# Fitting a nanobody to a SleB domain protein

A histidine sits on a loop between helices in the target, a bacterial cell wall hydrolase SleB domain-containing protein. Its ring can both pack against other side chains and form hydrogen bonds.

Target sequence: MTLLEGLLWLTLNVYHEARSEPTVGQVAVALVTLNRANERHVPIKDIVKEPYQFSWTFQKNSYIPDDPKAFLQCMKSVYIALQTNDFTQGATHYHVDGITPYWASKYTYLNQFGSHKFYK

Starting nanobody: QVQLVESGGGVVQAGGSLRLSCAASGSLVSLFSRAWYRQAPGNVRRLVAAISPSGSSTNYEDSVRGRFTISRDNAENTVSLQMNSLKPEDTAIYYCNVINRTSLLTGEPGSWGQGTQVTVSS

A model of the two together, with the target as the first chain:
């Protein structure tokens, strides 16, 4: 798999998961995706396409972005994530603030970035 | 630059055990998953076992599950592979590996050691 293909998969995930989040939230989602791949010793594509990990992959019949400006912003956030220290401290899970999923009690809360709470 | 040095290989009879060790230089190695690969003569290098940065998650090739155990010691920057119930088909050069963020994007393995030979006689 090419570097460009890997970058596109990561950017697509950030776009669909966090395109309306501030830059710090988008970077955090990118870091979570990288942390999951690192934990599993698998490439980003496998994490993004894994069933039920990210809702957009099984809810859409097309992965093509429909907002080019938001997609470009997400690409910039991915670039930052690849160049920065992991300020999420190894986060592998997140959820929208105001909703507490069943798994949250099983993981350690780390911080909130944008509208998401991050856990490992 | 990460440097990786494997040790612990050798010749052992079928049913025997060996413990491989891989020392790494570099302060950031603990942030990444580590792995053992092996290469039998005439074959490609294939994943044997991998371990997450914290050591809390492991995965194994089907043929070694239950017989091999991967572990890491982040204080010593080492990863180890305990190989029990060895079979002639386990004969290969074993390489340790550290991934990086490029590896996560491409699926290509990261940094390699020089390898250590494991030979299992029948």
């Amino acid at each position: 798999m090419t570097l460009l293909e890997g970058l596109l998969w990561l950017t697509l995930n950030v776009y669909h998961e966090a395109r309306s989040e501030p830059t710090v939230g988008q970077v955090a989602v990118a870091l979570v995706t990288l942390n999951r791949a690192n934990e599993r010793h698998v490439p980003i594509k496998d994490i993004v396409k894994e069933p039920y990990q990210f809702s957009w992959t099984f809810q859409k019949n097309s992965y093509i972005p429909d907002d080019p400006k938001a997609f470009l912003q997400c690409m910039k956030s991915v670039y930052i994530a690849l160049q920065t220290n992991d300020f999420t401290q190894g986060a592998t899970h997140y959820h929208v603030d105001g909703i507490t999923p069943y798994w949250a009690s099983k993981y350690t809360y780390l911080n909130q970035f944008g509208s998401h709470k991050f856990y490992k | 630059q990460v440097q990786l040095v494997e040790s612990g290989g050798g010749v052992v009879q079928a049913g025997g055990s060996l413990r491989l060790s891989c020392a790494a230089s570099g302060s950031l190695v603990s942030l990444f998953s580590r792995a053992w690969y092996r290469q039998a003569p005439g074959n490609v290098r294939r994943l044997v076992a991998a371990i997450s940065p914290s050591g809390s998650s492991t995965n194994y090739e089907d043929s070694v599950r239950g017989r091999f155990t991967i572990s890491r010691d982040n204080a010593e920057n080492t990863v180890s592979l305990q190989m029990n119930s060895l079979k002639p088909e386990d004969t290969a050069i074993y390489y340790c590996n550290v991934i990086n963020r490029t590896s996560l994007l491409t699926g290509e393995p990261g940094s390699w050691g020089q390898g250590t030979q494991v030979t299992v006689s029948s």

Every structure and binding verdict here comes from prediction, not measurement. Each candidate is compared with the template, the best design so far, and all edits are in the binder. Numbering runs sequentially along each chain, not by an antibody scheme.

## The binder's three CDR loops

True or false: L31F in CDR1 with N59G in CDR2 weakens predicted binding, given a starting design with no reliable pose or contacts? True. The candidate has no dependable pose either, so contacts cannot explain the drop.

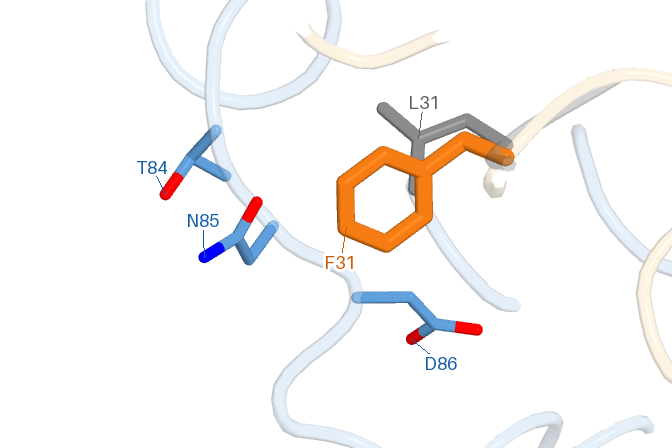
L31F near target Thr84, Asn85 and Asp86, with the old binder laid onto the new pose, the old side chain gray, the new one orange and target residues blue. Each close-up shows one of several predicted models, with close polar atoms joined by dashes; the text goes by what most predictions agree on, which may be fewer bonds.

Is a candidate with S33N, P53D and G107I, one edit per CDR, predicted to bind more tightly than the template? No, less tightly. Its placement is uncertain, and no single edit can be blamed.

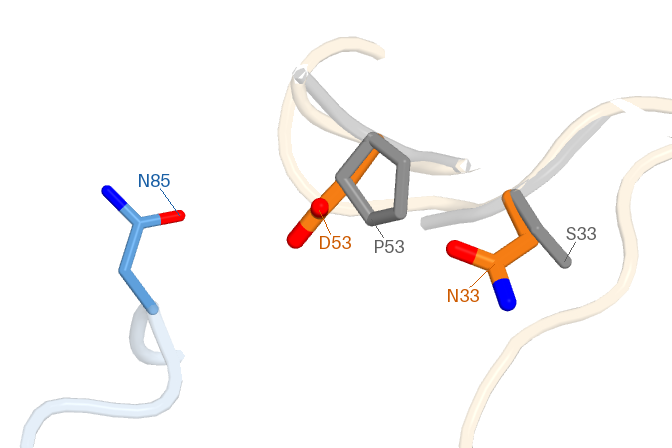
S33N and P53D near target Asn85, with the old binder laid onto the new pose.

In what direction, if any, do S33T in CDR1 and I99T and L105Y in CDR3 move predicted binding? Downward, again without a trustworthy interface to suggest why.

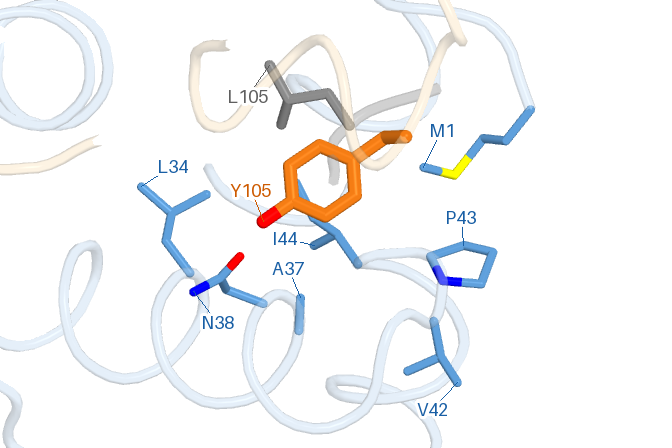
L105Y with target Leu34, Ala37, Asn38 and Ile44.

Would L104F in CDR3 be expected to raise or lower binding? Neither; it likely stays about the same, and the pose remains unresolved.

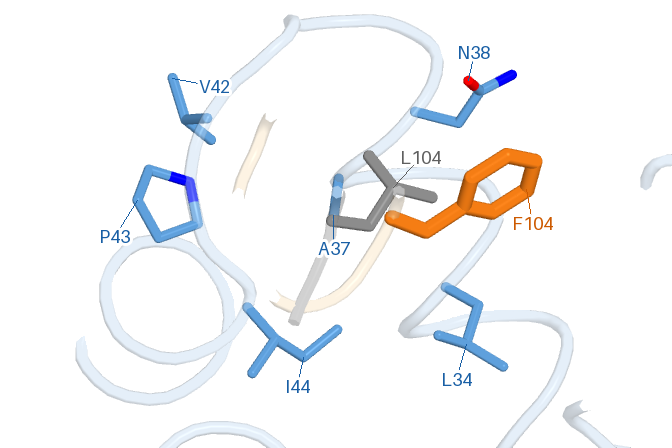
L104F with target Leu34, Ala37, Asn38 and Ile44.

True or false: A35Q in CDR1 with N59E in CDR2 weakens predicted binding? False; it is roughly equal. No clear pose emerges, and the starting design remains the template.

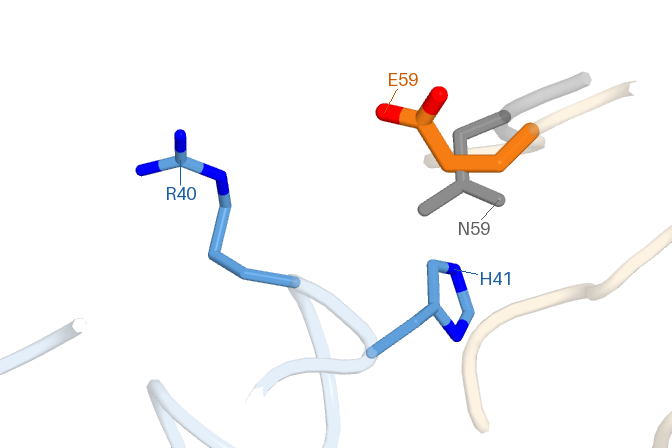
N59E with target Arg40 and His41.

Does I99P in CDR3 make the modelled binding tighter? Yes, far tighter, and this candidate becomes the template. A reliable pose appears, with binder Pro99 resting against target His41. Proline restricts the backbone, so it may hold CDR3 in a shape that suits the site.

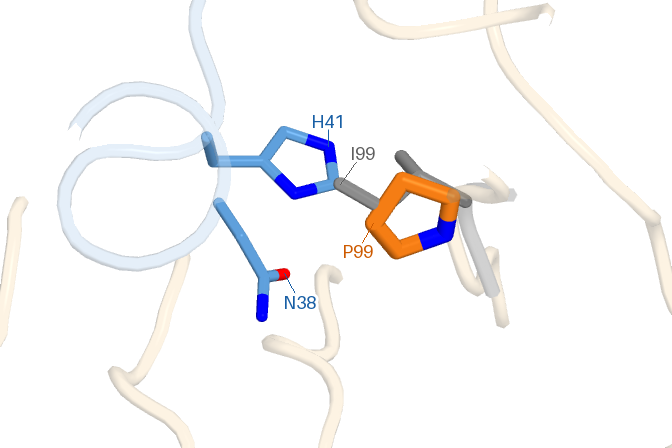
I99P with target Asn38 and His41.

## Around target Asn38, His41 and the N-terminal helix

Binder Phe32 grazes target Asn38, Pro53 lies against Glu39, and Pro99 meets His41. Which way, if any, do F32T, P53H and P99N move predicted binding? Sharply downward. The pose becomes unreliable, plausibly through losing Pro99, although the other edits may contribute.

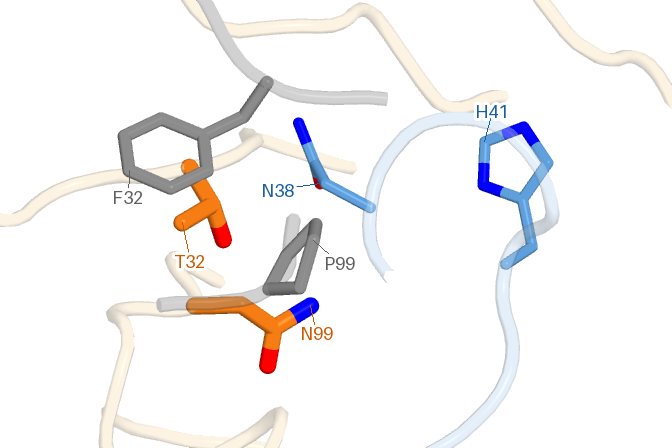
P99N and F32T with target Asn38 and His41.

Binder Leu104 packs against target Ala37 and Asn38, and its backbone hydrogen-bonds to that of Ile44. Would L104I be expected to raise or lower binding? Lower it, and greatly. Ile104 keeps the packing but loses the backbone bond, and binder Tyr37 loses its hydrogen bond to target His41. Isoleucine branches next to the backbone, which may push the loop out of alignment.

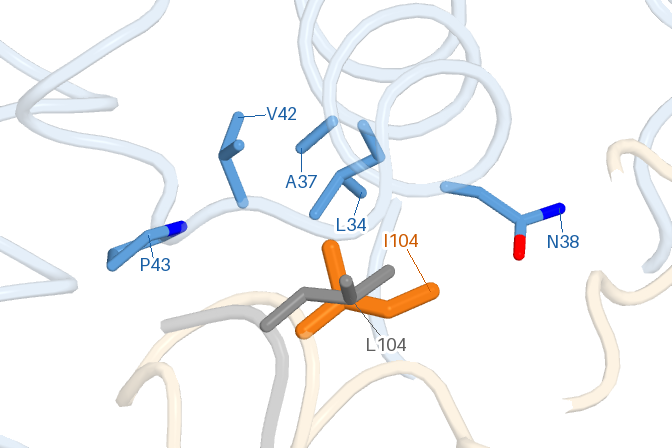
L104I with target Leu34, Ala37 and Asn38.

Binder Pro99 touches target His41, Thr106 touches Leu3, and Leu105 nestles among Leu3, Gly6, Leu7, Leu10, Ile44 and Leu82. True or false: P99I, L105F and T106S together weaken predicted binding? True, by a wide margin. No settled pose remains. Undoing the proline could suffice to explain this, so the other edits cannot be judged separately.

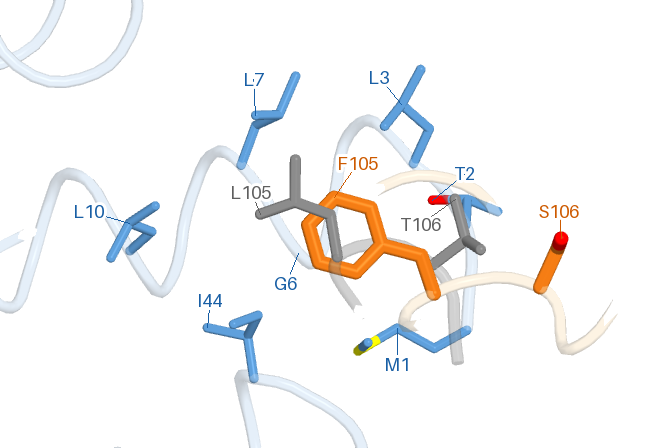
L105F and T106S with target Leu3, Gly6, Leu7, Leu10 and Ile44.

Binder Leu104 contacts target Ala37, Asn38 and Ile44, while Gly107 only brushes Met1 and Pro43. Is a candidate with L104Y and G107R predicted to bind more tightly? No, far less tightly. Its placement is uncertain even with Pro99 present. Tyrosine's hydroxyl may suit this largely nonpolar spot poorly, or arginine may not fit where glycine does.

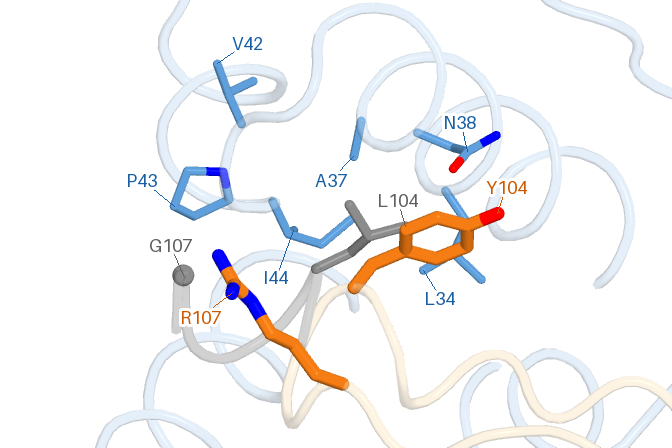
L104Y and G107R with target Ala37, Asn38, Pro43 and Ile44.

Binder Ser33 hydrogen-bonds to target Asn38 and His41 and, like Pro99, packs against that histidine. In what direction, if any, do S33R and P99I move computed binding? Steeply downward, leaving no dependable pose. Arginine may be too long for serine's place, but the loss of proline confounds that reading.

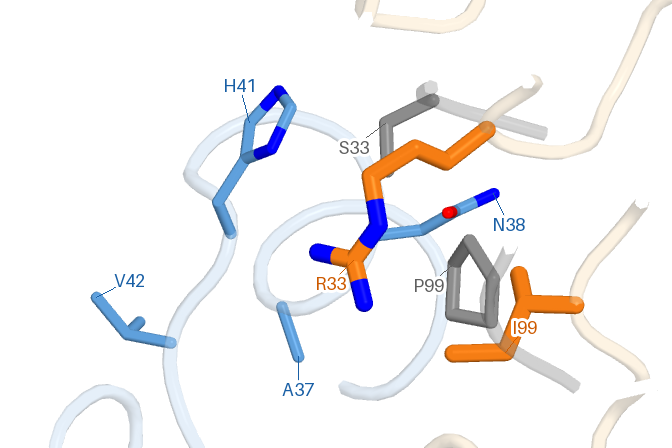
S33R and P99I with target Ala37, Asn38, His41 and Val42.

Binder Leu31 hydrogen-bonds through its backbone to target Asn38, alongside Ser33's bonds to Asn38 and His41. Would L31I with S33L be expected to raise or lower binding? Lower it substantially, so the template still carries only I99P. The pose is again unresolved. Leucine adds bulk and lacks serine's hydroxyl, a likely cause, though Ile31 may also disturb the loop.

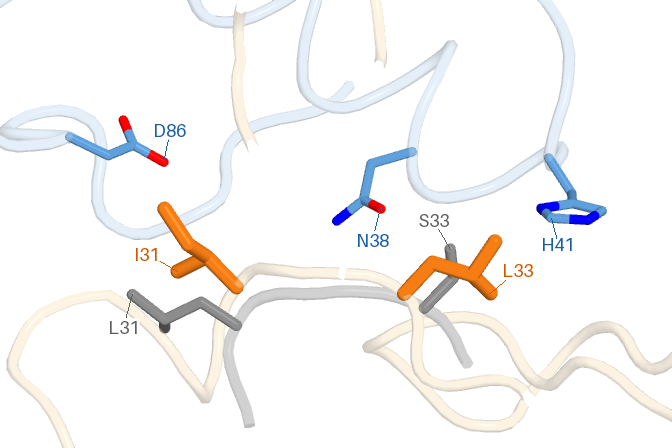
S33L and L31I with target Asn38, His41 and Asp86.

## CDR3 and the edge of the interface

Binder Ser103 has no lasting target contact, while Leu104 meets target Ala37, Asn38 and Ile44. True or false: S103F with L104F weakens predicted binding? False; it is tighter, and both edits enter the template.

Phe103 packs against target His41 and Val42, and Phe104 adds Leu34 while keeping leucine's contacts, including the backbone bond. Binder Arg101 loses a hydrogen bond to the backbone of target Ala81, and Leu105 leaves target Leu10 and Ile44. The new aromatic packing probably outweighs these losses. L104F alone makes little difference in the starting design, but that design lacks Pro99, so credit here belongs to the pair.

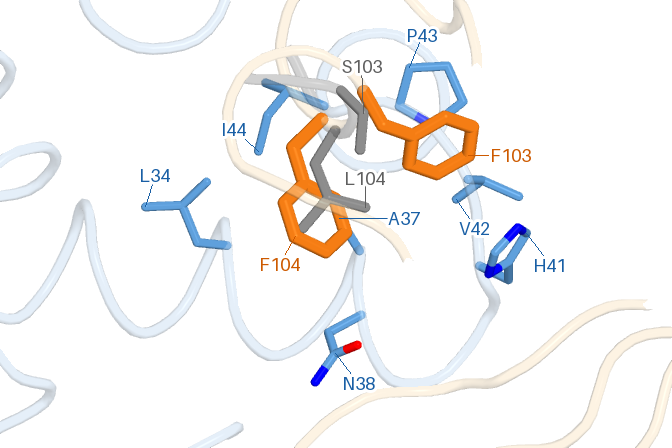
L104F and S103F with target Leu34, Ala37, Asn38, His41, Val42 and Ile44.

Binder Leu28 in CDR1 and Pro109 and Gly110 in CDR3 make no persistent contact with the target. Do L28T, P109S and G110N tighten modelled binding? Yes, and all three join the template. The new residues make no persistent contact either, and binder Leu105 loses target Leu82, so contacts do not explain the gain.

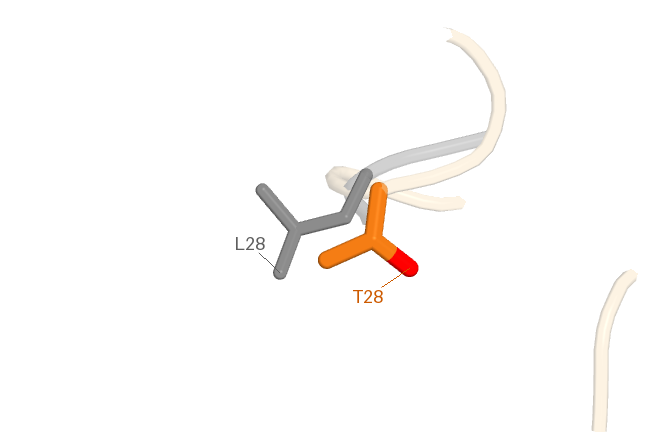
L28T, with no target residue near enough to be drawn.

## The CDR1 side of the interface

Binder Ala35 lies against target His41. Which way, if any, does A35N move predicted binding? Far downward, and the template stands. The candidate has no reliable pose, perhaps because a larger, polar side chain crowds the histidine. The earlier neutral result with A35Q and N59E comes from a design with no defined interface to disrupt.

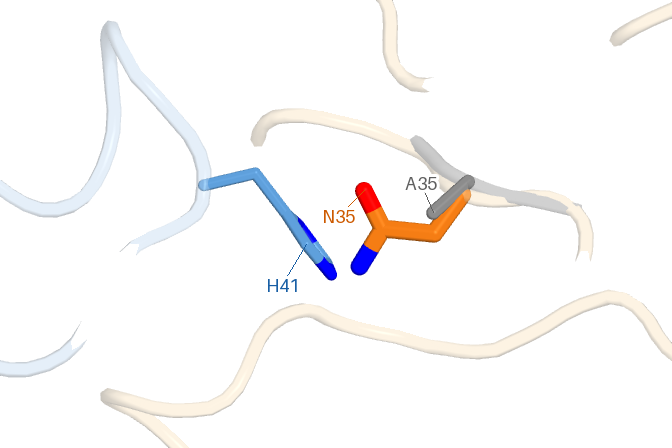
A35N with target His41, the candidate laid onto the earlier design's pose.

Binder Ser33 bonds to target Asn38 and His41, Ala35 touches His41, and Leu105 covers Leu3, Gly6 and Leu7. Would S33N, A35H and L105T be expected to raise or lower binding? Lower it greatly, so none is kept. The pose becomes uncertain. Crowding around His41 and reduced hydrophobic contact with the helix are both plausible causes.

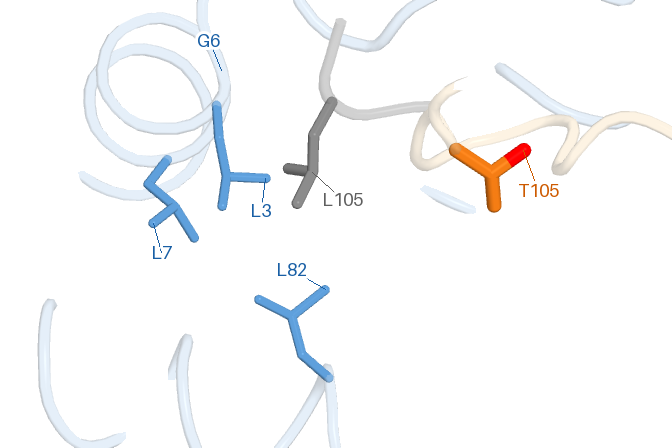
L105T with target Leu3, Gly6, Leu7 and Leu82, the candidate laid onto the earlier design's pose.

## The whole interface

The best design carries L28T, I99P, S103F, L104F, P109S and G110N. It has a confidently modelled interface and is predicted to bind far more tightly than the starting nanobody.

Final sequence: QVQLVESGGGVVQAGGSLRLSCAASGSTVSLFSRAWYRQAPGNVRRLVAAISPSGSSTNYEDSVRGRFTISRDNAENTVSLQMNSLKPEDTAIYYCNVPNRTFFLTGESNSWGQGTQVTVSS

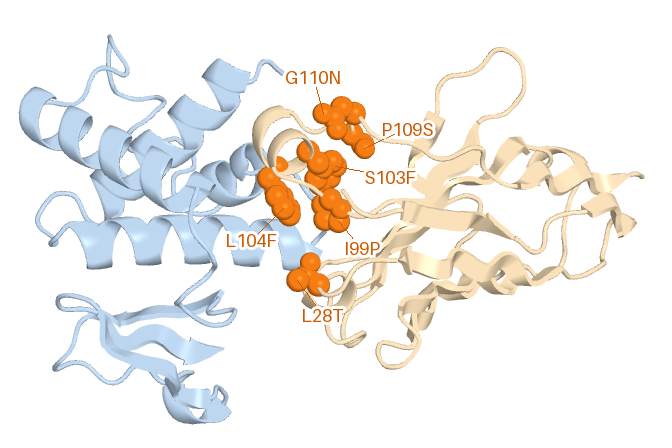
The final complex, with the target pale blue, the binder pale orange and side chains that differ from the start as orange spheres.

The predictions favor a binder that surrounds target His41. Proline at binder position 99 has the clearest support, along with a small side chain at 35. Binder Ala50 and Phe103 also pack against the histidine, while framework Tyr37 hydrogen-bonds to it. Binder Ser33 offers a compact hydroxyl to both His41 and Asn38, and the Leu31 backbone also holds Asn38. Nearby, binder Ser52 and Pro53 rest against target Glu39.

Along CDR3, the predictions favor hydrophobic packing: paired phenylalanines at 103 and 104, with the backbone of 104 bonded to target Ile44, and leucine at 105 against the N-terminal helix. Binder Thr106 and Arg101 extend the contact to target Leu3 and Leu82, respectively.

The clearest things to avoid, by these predictions, are isoleucine at 104 and asparagine at 35. Replacing Ser33 or Leu105, or putting tyrosine at 104, also looks unfavorable, though those edits appear only in combination with others.